Side-chain swaps in an antibody Fv modeled against MgtE

The target is an MgtE N-terminal domain-containing protein from Brachyspira, named for a family of magnesium transporters. The sequence used may be just one domain of it.

Target sequence: MLKELLLPEIEDLIEQNQWEDISEILSLWQEAETADLITSIKKNEDKINIFKTLPKEYSIKVFPELVSIDQEHIIESMTDDEKKRIT

Starting Fv (VH and VL): VH: QVQLVQSGAEVKETGESLNISCKVSGNSSTGSSISWVRQMPGNGLEWMGRIYPRRNDTNYRPSFQGHVTISADKSTSTAYLQWRSLKASDTAMYYCARLQLFRNPNVGYVLIFDIWGQGTMVTVSS VL: EIVMTQSPLTLPVTPGAPASISCRSSQSLLYGNGNNYLDWYLQKPGQSPQLLIYLASNRASGVPDRFSGSGSGTDFTLKISRVEAEDVGVYYCMQTLSGIDFGQGTRLEIK

A model of the two together, with the target as the first chain:
């Protein structure tokens, strides 16, 4: 899959704090593929940063594809207004 | 100017081991992926696998998994393709190629092979 | 693995005439982002391959505009509007949607 070839590239971009580049790459993916990538990320802080950088309309479609534990961590990082946008 | 420079041609016998190299020279990206591509005599191109040296991340085409080993030495900017025991069917031209994440403003990001090594001819006699 | 099938396998062309090379994939290469993950490479005699077209229809830098790519899903075409002697070589389609697979190649010849 395209994800397997790009995972190390994306991990380097995370290390460099290049969140907008990651968002541009991921926002062109199918939402389930982006959710699978987020599952592969080790640090919860990085998962949250990636998710919050996605375009809002795209992130609404990605959120239901995330595994439950990642959904919980992302929700815990959000304001009440941010939470309403996802539901 | 980035270049991929491969080790020289090899003439070997069945059962011998072999290690061929691909050195990245010039101002190289630290996040580049190096692939190995086989071209058997009179045949087309066949992707074997790749390594992302910075992360030591490898992927193989399933038919090559266990037959060859792809590795890299970050300190020398060199990727390797290795056989433990050569077969006559390993006779081929072997290219290394950089798989680069390229950005086009109109279409976004794409993976392309932008730089190729000159090739290493491997001849295996039975 | 996605099987990539090219036709014809050998294409003799009169200089100045157009040429057309077909590539068919066993699975759709159209991704949800609207891109087709199909590239074209040329290997000239005695040389390493070089990129011509990426994402079905985008010419790589320095590639003459007589080369064009089209198609979507499982059927793709590379066209050369007027073949020149320097265009001799083997043309490969390649997919990057799921791993990396090349077509078997089309050898362009001047007759």
């Amino acid at each position: 899959m395209l994800k397997e070839l790009l995972l190390p590239e994306i991990e380097d971009l995370i290390e460099q704090n290049q969140w907008e580049d990651i968002s541009e790459i991921l926002s062109l993916w199918q939402e389930a593929e982006t959710a699978d990538l987020i599952t592969s990320i080790k640090k919860n802080e990085d998962k949250i940063n990636i998710f919050k950088t996605l375009p809002k309309e795209y992130s609404i479609k990605v959120f239901p594809e995330l595994v439950s534990i990642d959904q919980e961590h992302i929700i815990e990082s959000m304001t009440d207004d941010e939470k309403k946008r996802i539901t | 100017q980035v270049q991929l420079v491969q080790s020289g041609a090899e003439v070997k016998e069945t059962g011998e081991s072999l290690n061929i190299s691909c050195k990245v020279s010039g101002n190289s990206s630290t996040g580049s992926s190096i692939s190995w591509v086989r071209q058997m005599p009179g045949n087309g191109l066949e992707w074997m696998g790749r390594i992302y040296p910075r992360r030591n991340d490898t992927n193989y085409r399933p038919s090559f998994q266990g037959h060859v080993t792809i590795s890299a030495d970050k300190s020398t900017s060199t990727a390797y393709l290795q056989w433990r025991s050569l077969k006559a069917s390993d006779t081929a031209m072997y290219y290394c190629a950089r798989l680069q994440l390229f950005r086009n403003p109109n279409v976004g990001y794409v993976l392309i092979f932008d730089i190729w090594g000159q090739g290493t001819m491997v001849t295996v006699s039975s | 693995e996605i099987v990539m099938t090219q036709s014809p396998l050998t294409l003799p062309v009169t200089p100045g005439a157009p040429a057309s090379i077909s590539c068919r994939s066993s699975q759709s290469l159209l991704y949800g982002n609207g891109n087709n993950y199909l590239d074209w490479y040329l290997q000239k005699p005695g040389q390493s391959p070089q990129l011509l077209i990426y994402l079905a229809s985008n010419r790589a830098s320095g590639v003459p505009d007589r080369f064009s790519g089209s198609g979507s899903g499982t059927d793709f075409t590379l066209k050369i509007s007027r073949v020149e002697a320097e265009d001799v070589g083997v043309y490969y389609c390649m997919q990057t949607l799921s791993g990396i697979d090349f077509g078997q190649g089309t050898r362009l010849e001047i007759k």

The site is largely helical and mixes two chemistries. Leu2, Leu5, Leu6, Pro8, Ile25, Leu28 and Trp29 offer nonpolar surface, while Glu9, Glu11, Asp12, Glu15, Asp21 and Glu24 supply negative charge.

Antibody residues carry H: or L: for the heavy or light chain and are numbered sequentially along each; unprefixed residues are the target's. Every structure here is a model, and every verdict on binding is computed from it rather than measured. Each mutant is made from, and compared with, the baseline: the best design so far.

1. H:Gly31Asn adds a small amide to CDR-H1, where glycine only grazes Glu9 and Asp12. Predicted affinity is essentially unchanged, and the starting design remains the baseline. The asparagine merely brushes Asp12 and Gln16, and H:Leu101 loses its packing on Glu9. The amide apparently finds no useful partner.

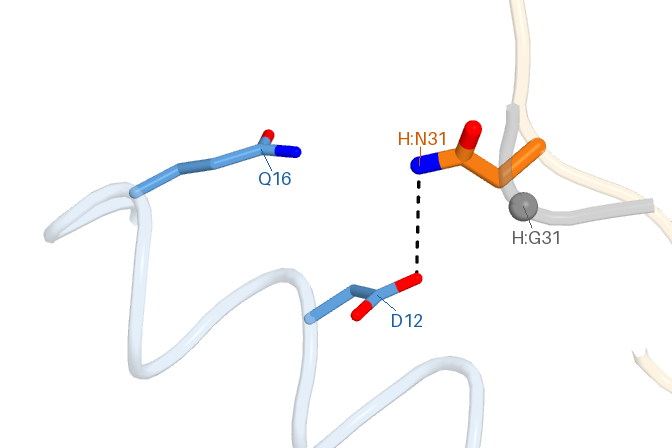
H:Gly31Asn near target Asp12 and Gln16, with the old residue in gray, the new in orange and target residues in blue. Each close-up shows one of several predicted models, with close polar atoms joined by dashes; the text follows the consensus of the predictions, so the two can differ.

2. H:Gly31Ile replaces the same lightly touching glycine with a branched hydrocarbon. The calculation favors this mutant, which becomes the baseline. Isoleucine makes no persistent target contact itself, but H:Ser32 and H:Tyr52 gain hydrogen bonds to Glu9 and L:Leu97 packs on Leu2, while H:Asp57 leaves Pro8. The benefit may be indirect, with the bulkier residue settling the loop.

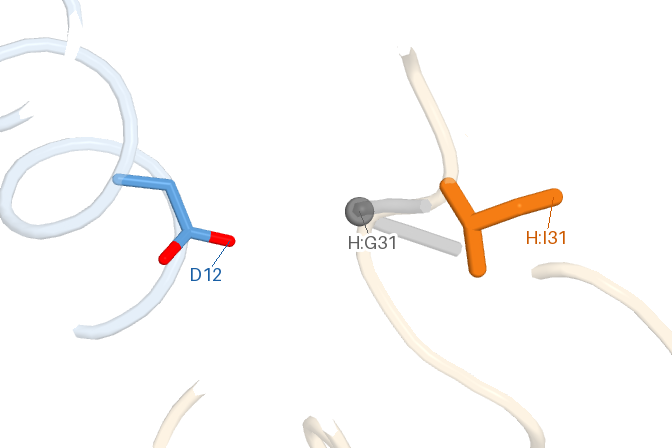
H:Gly31Ile, shown with target Asp12.

3. H:Tyr52Asp removes a CDR-H2 ring that lies against Pro8, Glu9 and Asp12 and hydrogen-bonds to Glu9. Predicted affinity is lower, so tyrosine stays. Aspartate gives up those contacts and puts a negative charge near Asp12. Lost packing and repulsion probably both contribute, despite new contact between H:Ile31 and Asp12.

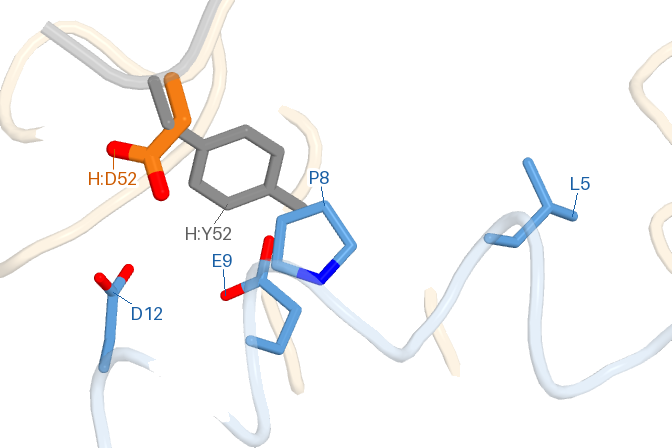
H:Tyr52Asp among target Leu5, Pro8, Glu9 and Asp12.

4. H:Arg55Glu reverses the charge of a CDR-H2 residue that packs on Glu11 and forms salt bridges with Glu11 and Glu15. The calculation finds little difference, and the baseline stands. Glutamate packs on Asp12, although its charge sits close to both Asp12 and Glu15. The arginine's salt bridges seem to be worth little, as is common for ion pairs exposed to water.

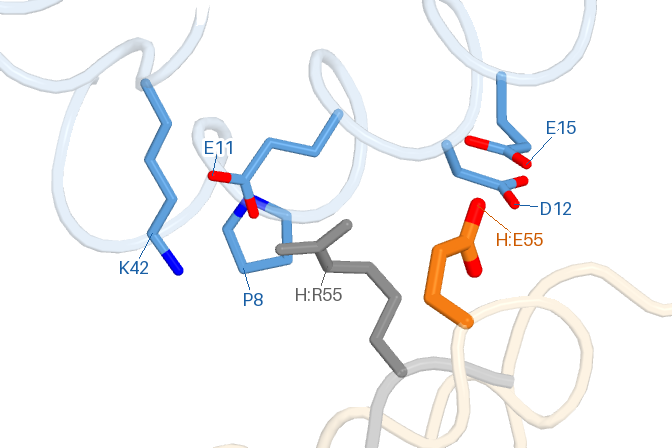
H:Arg55Glu with target Pro8, Glu11, Asp12, Glu15 and Lys42.

5. L:Thr96Ser takes a methyl group from a CDR-L3 residue in faint contact with Leu2 and Leu5. The swap is disfavored by the calculation and dropped. Serine skims only Leu2, and the H:Ser32 bond to Glu9 disappears, though the heavy chain gains packing on Leu5 and Pro8. These contacts give no clear explanation; threonine may help shape the loop.

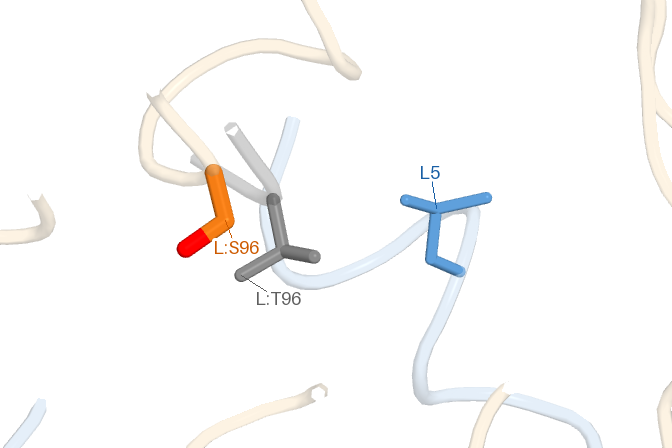
L:Thr96Ser beside target Leu5.

6. H:Arg55Lys keeps the positive charge that pairs with Glu11 and Glu15 but changes the group carrying it. Predicted affinity falls, and the baseline is retained. Lysine still pairs with Glu15 and packs on Pro8, Glu11 and Asp12, but H:Ser32 and H:Tyr52 lose their bonds to Glu9, and L:Leu97 its packing on Leu2. Since glutamate is tolerated here, those wider losses are a likelier cause than the missing salt bridge.

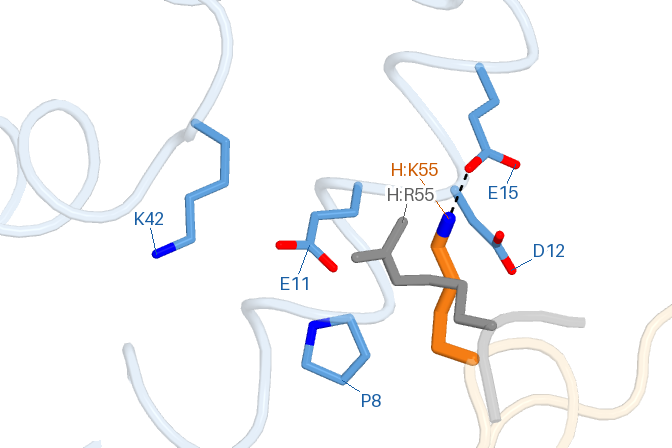
H:Arg55Lys with target Pro8, Glu11, Asp12, Glu15 and Lys42.

7. H:Tyr52Trp enlarges the ring that covers Pro8, Glu9 and Asp12. Predicted affinity holds about level, leaving tyrosine in place. Tryptophan keeps the packing on Pro8 and Glu9 and the hydrogen bond to Glu9, while H:Ile31 reaches Leu13. Taken with the aspartate mutant, this suggests that the position suits a large aromatic able to donate a hydrogen bond.

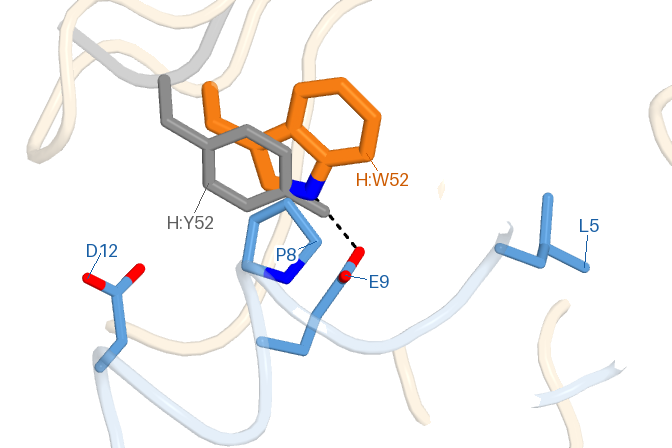
H:Tyr52Trp among target Leu5, Pro8, Glu9 and Asp12.

8. H:Tyr52His + H:Asn56Asp + H:Tyr109Phe alters the ring over Pro8, Glu9 and Asp12, an asparagine with no lasting target contact, and a CDR-H3 tyrosine that hydrogen-bonds to Asp21 and packs on Asp21, Glu24 and Ile25. The calculation disfavors the set, and none is kept. Histidine packs only on Pro8 and bonds to Asp12, while H:Asp56 stays clear of the target. Phenylalanine, lacking a hydroxyl, loses Asp21 and lies against Leu6, Ile25 and Leu28. L:Tyr31 also lets go of Gln30. Either ring change could be costly, but no single swap can be blamed.

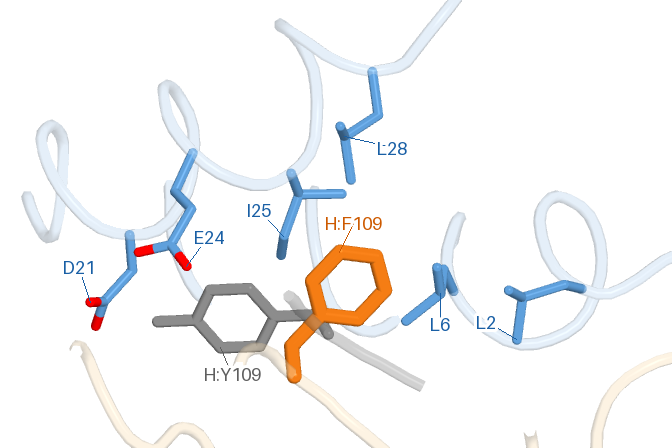
H:Tyr109Phe with target Leu2, Leu6, Asp21, Glu24, Ile25 and Leu28.

9. L:Leu97Gln makes polar a CDR-L3 side chain that rests on Leu2. The mutant has lower predicted affinity and is set aside. Glutamine hardly reaches Leu2, and L:Tyr31 loses its hold on Gln30. An amide is probably a poor substitute in a leucine-to-leucine contact.

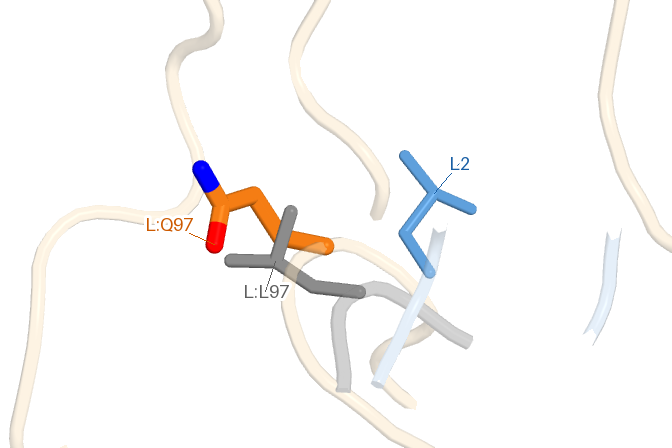
L:Leu97Gln beside target Leu2.

10. H:Arg55Leu removes the charge that pairs with Glu11 and Glu15. Predicted affinity is higher, and this mutant becomes the baseline. Leucine packs on Glu11 and Asp12, and H:Arg50 gains packing on Leu5. Acidic residues have nonpolar carbons too, and leucine may cover them without the cost of stripping water from a charge of its own. That would fit its advantage over arginine, glutamate and lysine alike.

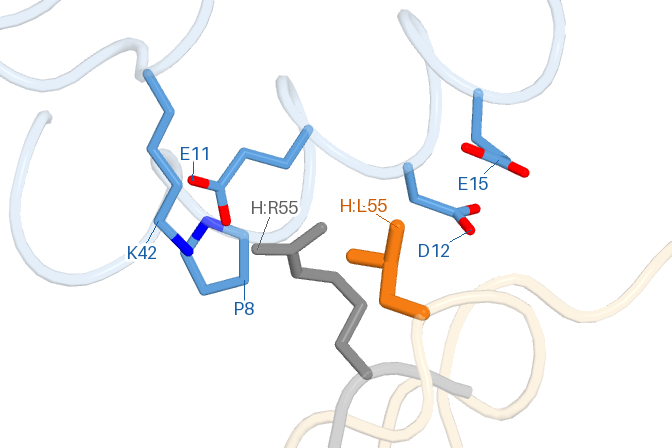
H:Arg55Leu with target Pro8, Glu11, Asp12, Glu15 and Lys42.

11. L:Asn33Gly deletes a CDR-L1 side chain that hydrogen-bonds to the backbone of Leu28. The calculation disfavors it, so the baseline is unchanged. Glycine only grazes Leu28, and the heavy chain's contacts rearrange, with H:Arg50 moving from Leu5 to the backbone of Glu4. The likely cost is a hydrogen bond removed with nothing nearby to replace it.

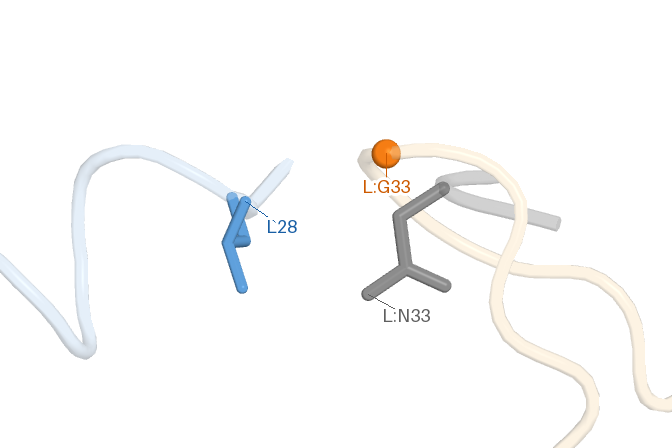
L:Asn33Gly beside target Leu28.

12. H:Asp57Val + L:Asn33Gly + L:Asn35Arg repeats the removal of the bond to Leu28, and also replaces a CDR-H2 aspartate lying near the like charge of Glu11 and a CDR-L1 asparagine with no stable target contact. The combination is favored by the calculation, and all three swaps enter the baseline. Valine packs on Pro8, arginine packs on Leu28 where glycine scarcely touches, and H:Ile31 now lies against Glu9, Asp12 and Leu13. Because the glycine swap alone lowers predicted affinity, its partners presumably compensate, by relieving repulsion, covering Leu28 or both. Their shares cannot be separated.

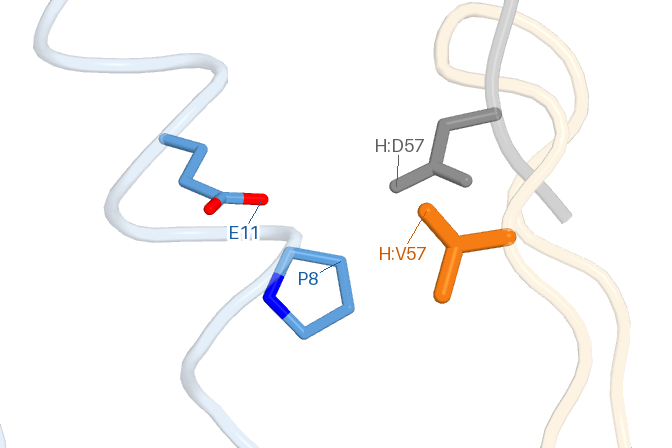
H:Asp57Val with target Pro8 and Glu11.

13. H:Arg50Gln + H:Leu111Ile + L:Tyr31Gly changes three well-connected residues. H:Arg50 packs on Leu5, bonds to its backbone and pairs with Glu9, and H:Leu111 covers Leu5, Leu6 and Glu9. L:Tyr31 packs on Leu2, Trp29 and Gln30 and hydrogen-bonds to Glu33 and the Gln30 backbone. Predicted affinity is far lower, and the mutant is discarded. Glutamine and glycine make only glancing contacts, isoleucine keeps just Leu6, and the Fv shifts on the target, pulling L:Leu97 off Leu2. Several anchors probably fail together, in unknown proportions.

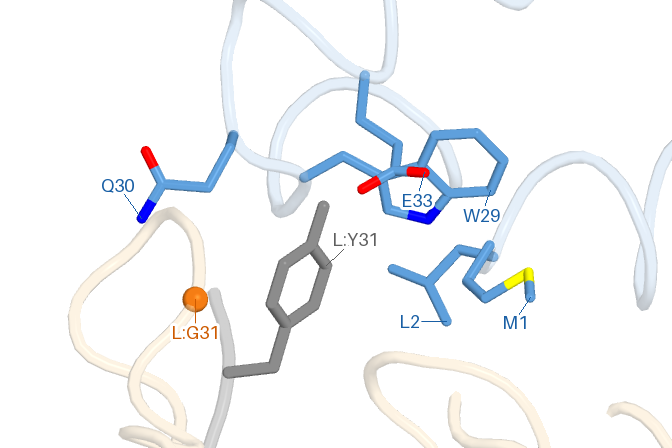
L:Tyr31Gly with target Met1, Leu2, Trp29, Gln30 and Glu33.

14. H:Arg103Tyr + H:Tyr109Ile + L:Tyr31Leu replaces the arginine paired with Glu24, the tyrosine on Asp21, Glu24 and Ile25, and the tyrosine spanning Leu2, Trp29, Gln30 and Glu33. The calculation strongly disfavors this mutant, and the baseline stands. The Fv cannot be placed reliably on the target, so no new contacts can be assigned. Losing a charge and two hydroxyl-bearing rings at once is a plausible cause.

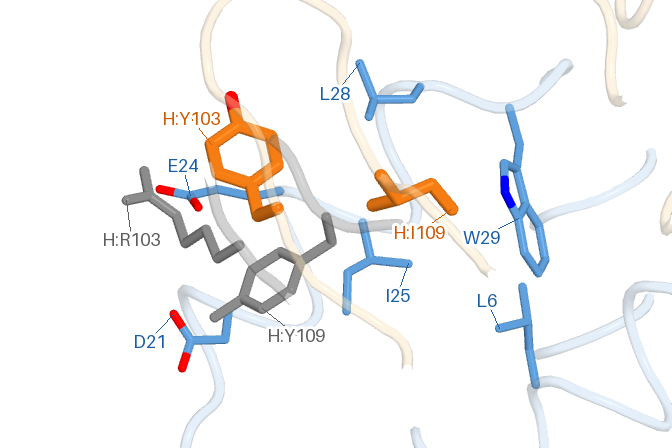
H:Tyr109Ile and H:Arg103Tyr with target Leu6, Asp21, Glu24, Ile25, Leu28 and Trp29.

15. L:Leu30Val shortens a CDR-L1 residue that makes no regular contact with the target. Predicted affinity drops, and leucine is kept. Valine also stays off the target, yet H:Ile31 loses its packing on Glu9 and Leu13. Direct contacts do not explain this; the leucine may support the loop that presents L:Tyr31.

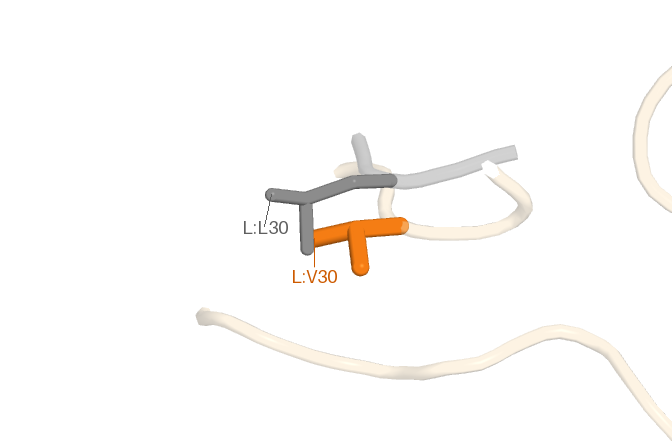
L:Leu30Val, with no target residue near enough to be drawn.

The best design is mutant 12, which carries H:Gly31Ile + H:Arg55Leu + H:Asp57Val + L:Asn33Gly + L:Asn35Arg. Its predicted affinity is far higher than that of the starting Fv, and its interface is modeled with confidence.

Final Fv: VH: QVQLVQSGAEVKETGESLNISCKVSGNSSTISSISWVRQMPGNGLEWMGRIYPRLNVTNYRPSFQGHVTISADKSTSTAYLQWRSLKASDTAMYYCARLQLFRNPNVGYVLIFDIWGQGTMVTVSS VL: EIVMTQSPLTLPVTPGAPASISCRSSQSLLYGGGRNYLDWYLQKPGQSPQLLIYLASNRASGVPDRFSGSGSGTDFTLKISRVEAEDVGVYYCMQTLSGIDFGQGTRLEIK

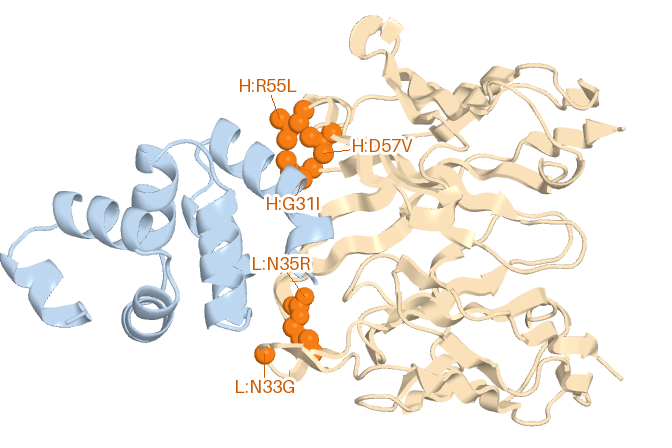
The whole final complex, with the target in pale blue, the Fv in pale orange and side chains that differ from the start as orange spheres.

Although this site is acidic, the predictions favor nonpolar cover over much of it. The stretch from Pro8 to Leu13 suits aliphatic residues at H:31 and H:55 and a large hydrogen-bonding aromatic at H:52. Around Leu2, Leu5 and Leu6, the modeled interface rests on H:Leu111, L:Leu97, L:Ile100 and L:Tyr37. Valine at H:57 and arginine at L:35 cover Pro8 and Leu28, but are supported only as a set with L:Gly33.

The favored design also keeps specific polar partners: H:Arg50 for Glu9, H:Arg54 for Asp12 and Glu15, H:Arg103 for Glu24, H:Tyr109 for Asp21, and L:Tyr31 for Gln30 and Glu33. H:Arg54 is untested, and the evidence for the others comes from combined swaps.

The predictions argue against aspartate at H:52, lysine at H:55, glutamine at L:97, removing L:Asn33 on its own, and replacing several anchors at once. They also favor leaving L:Leu30 and L:Thr96 intact, even though neither makes much contact with the target.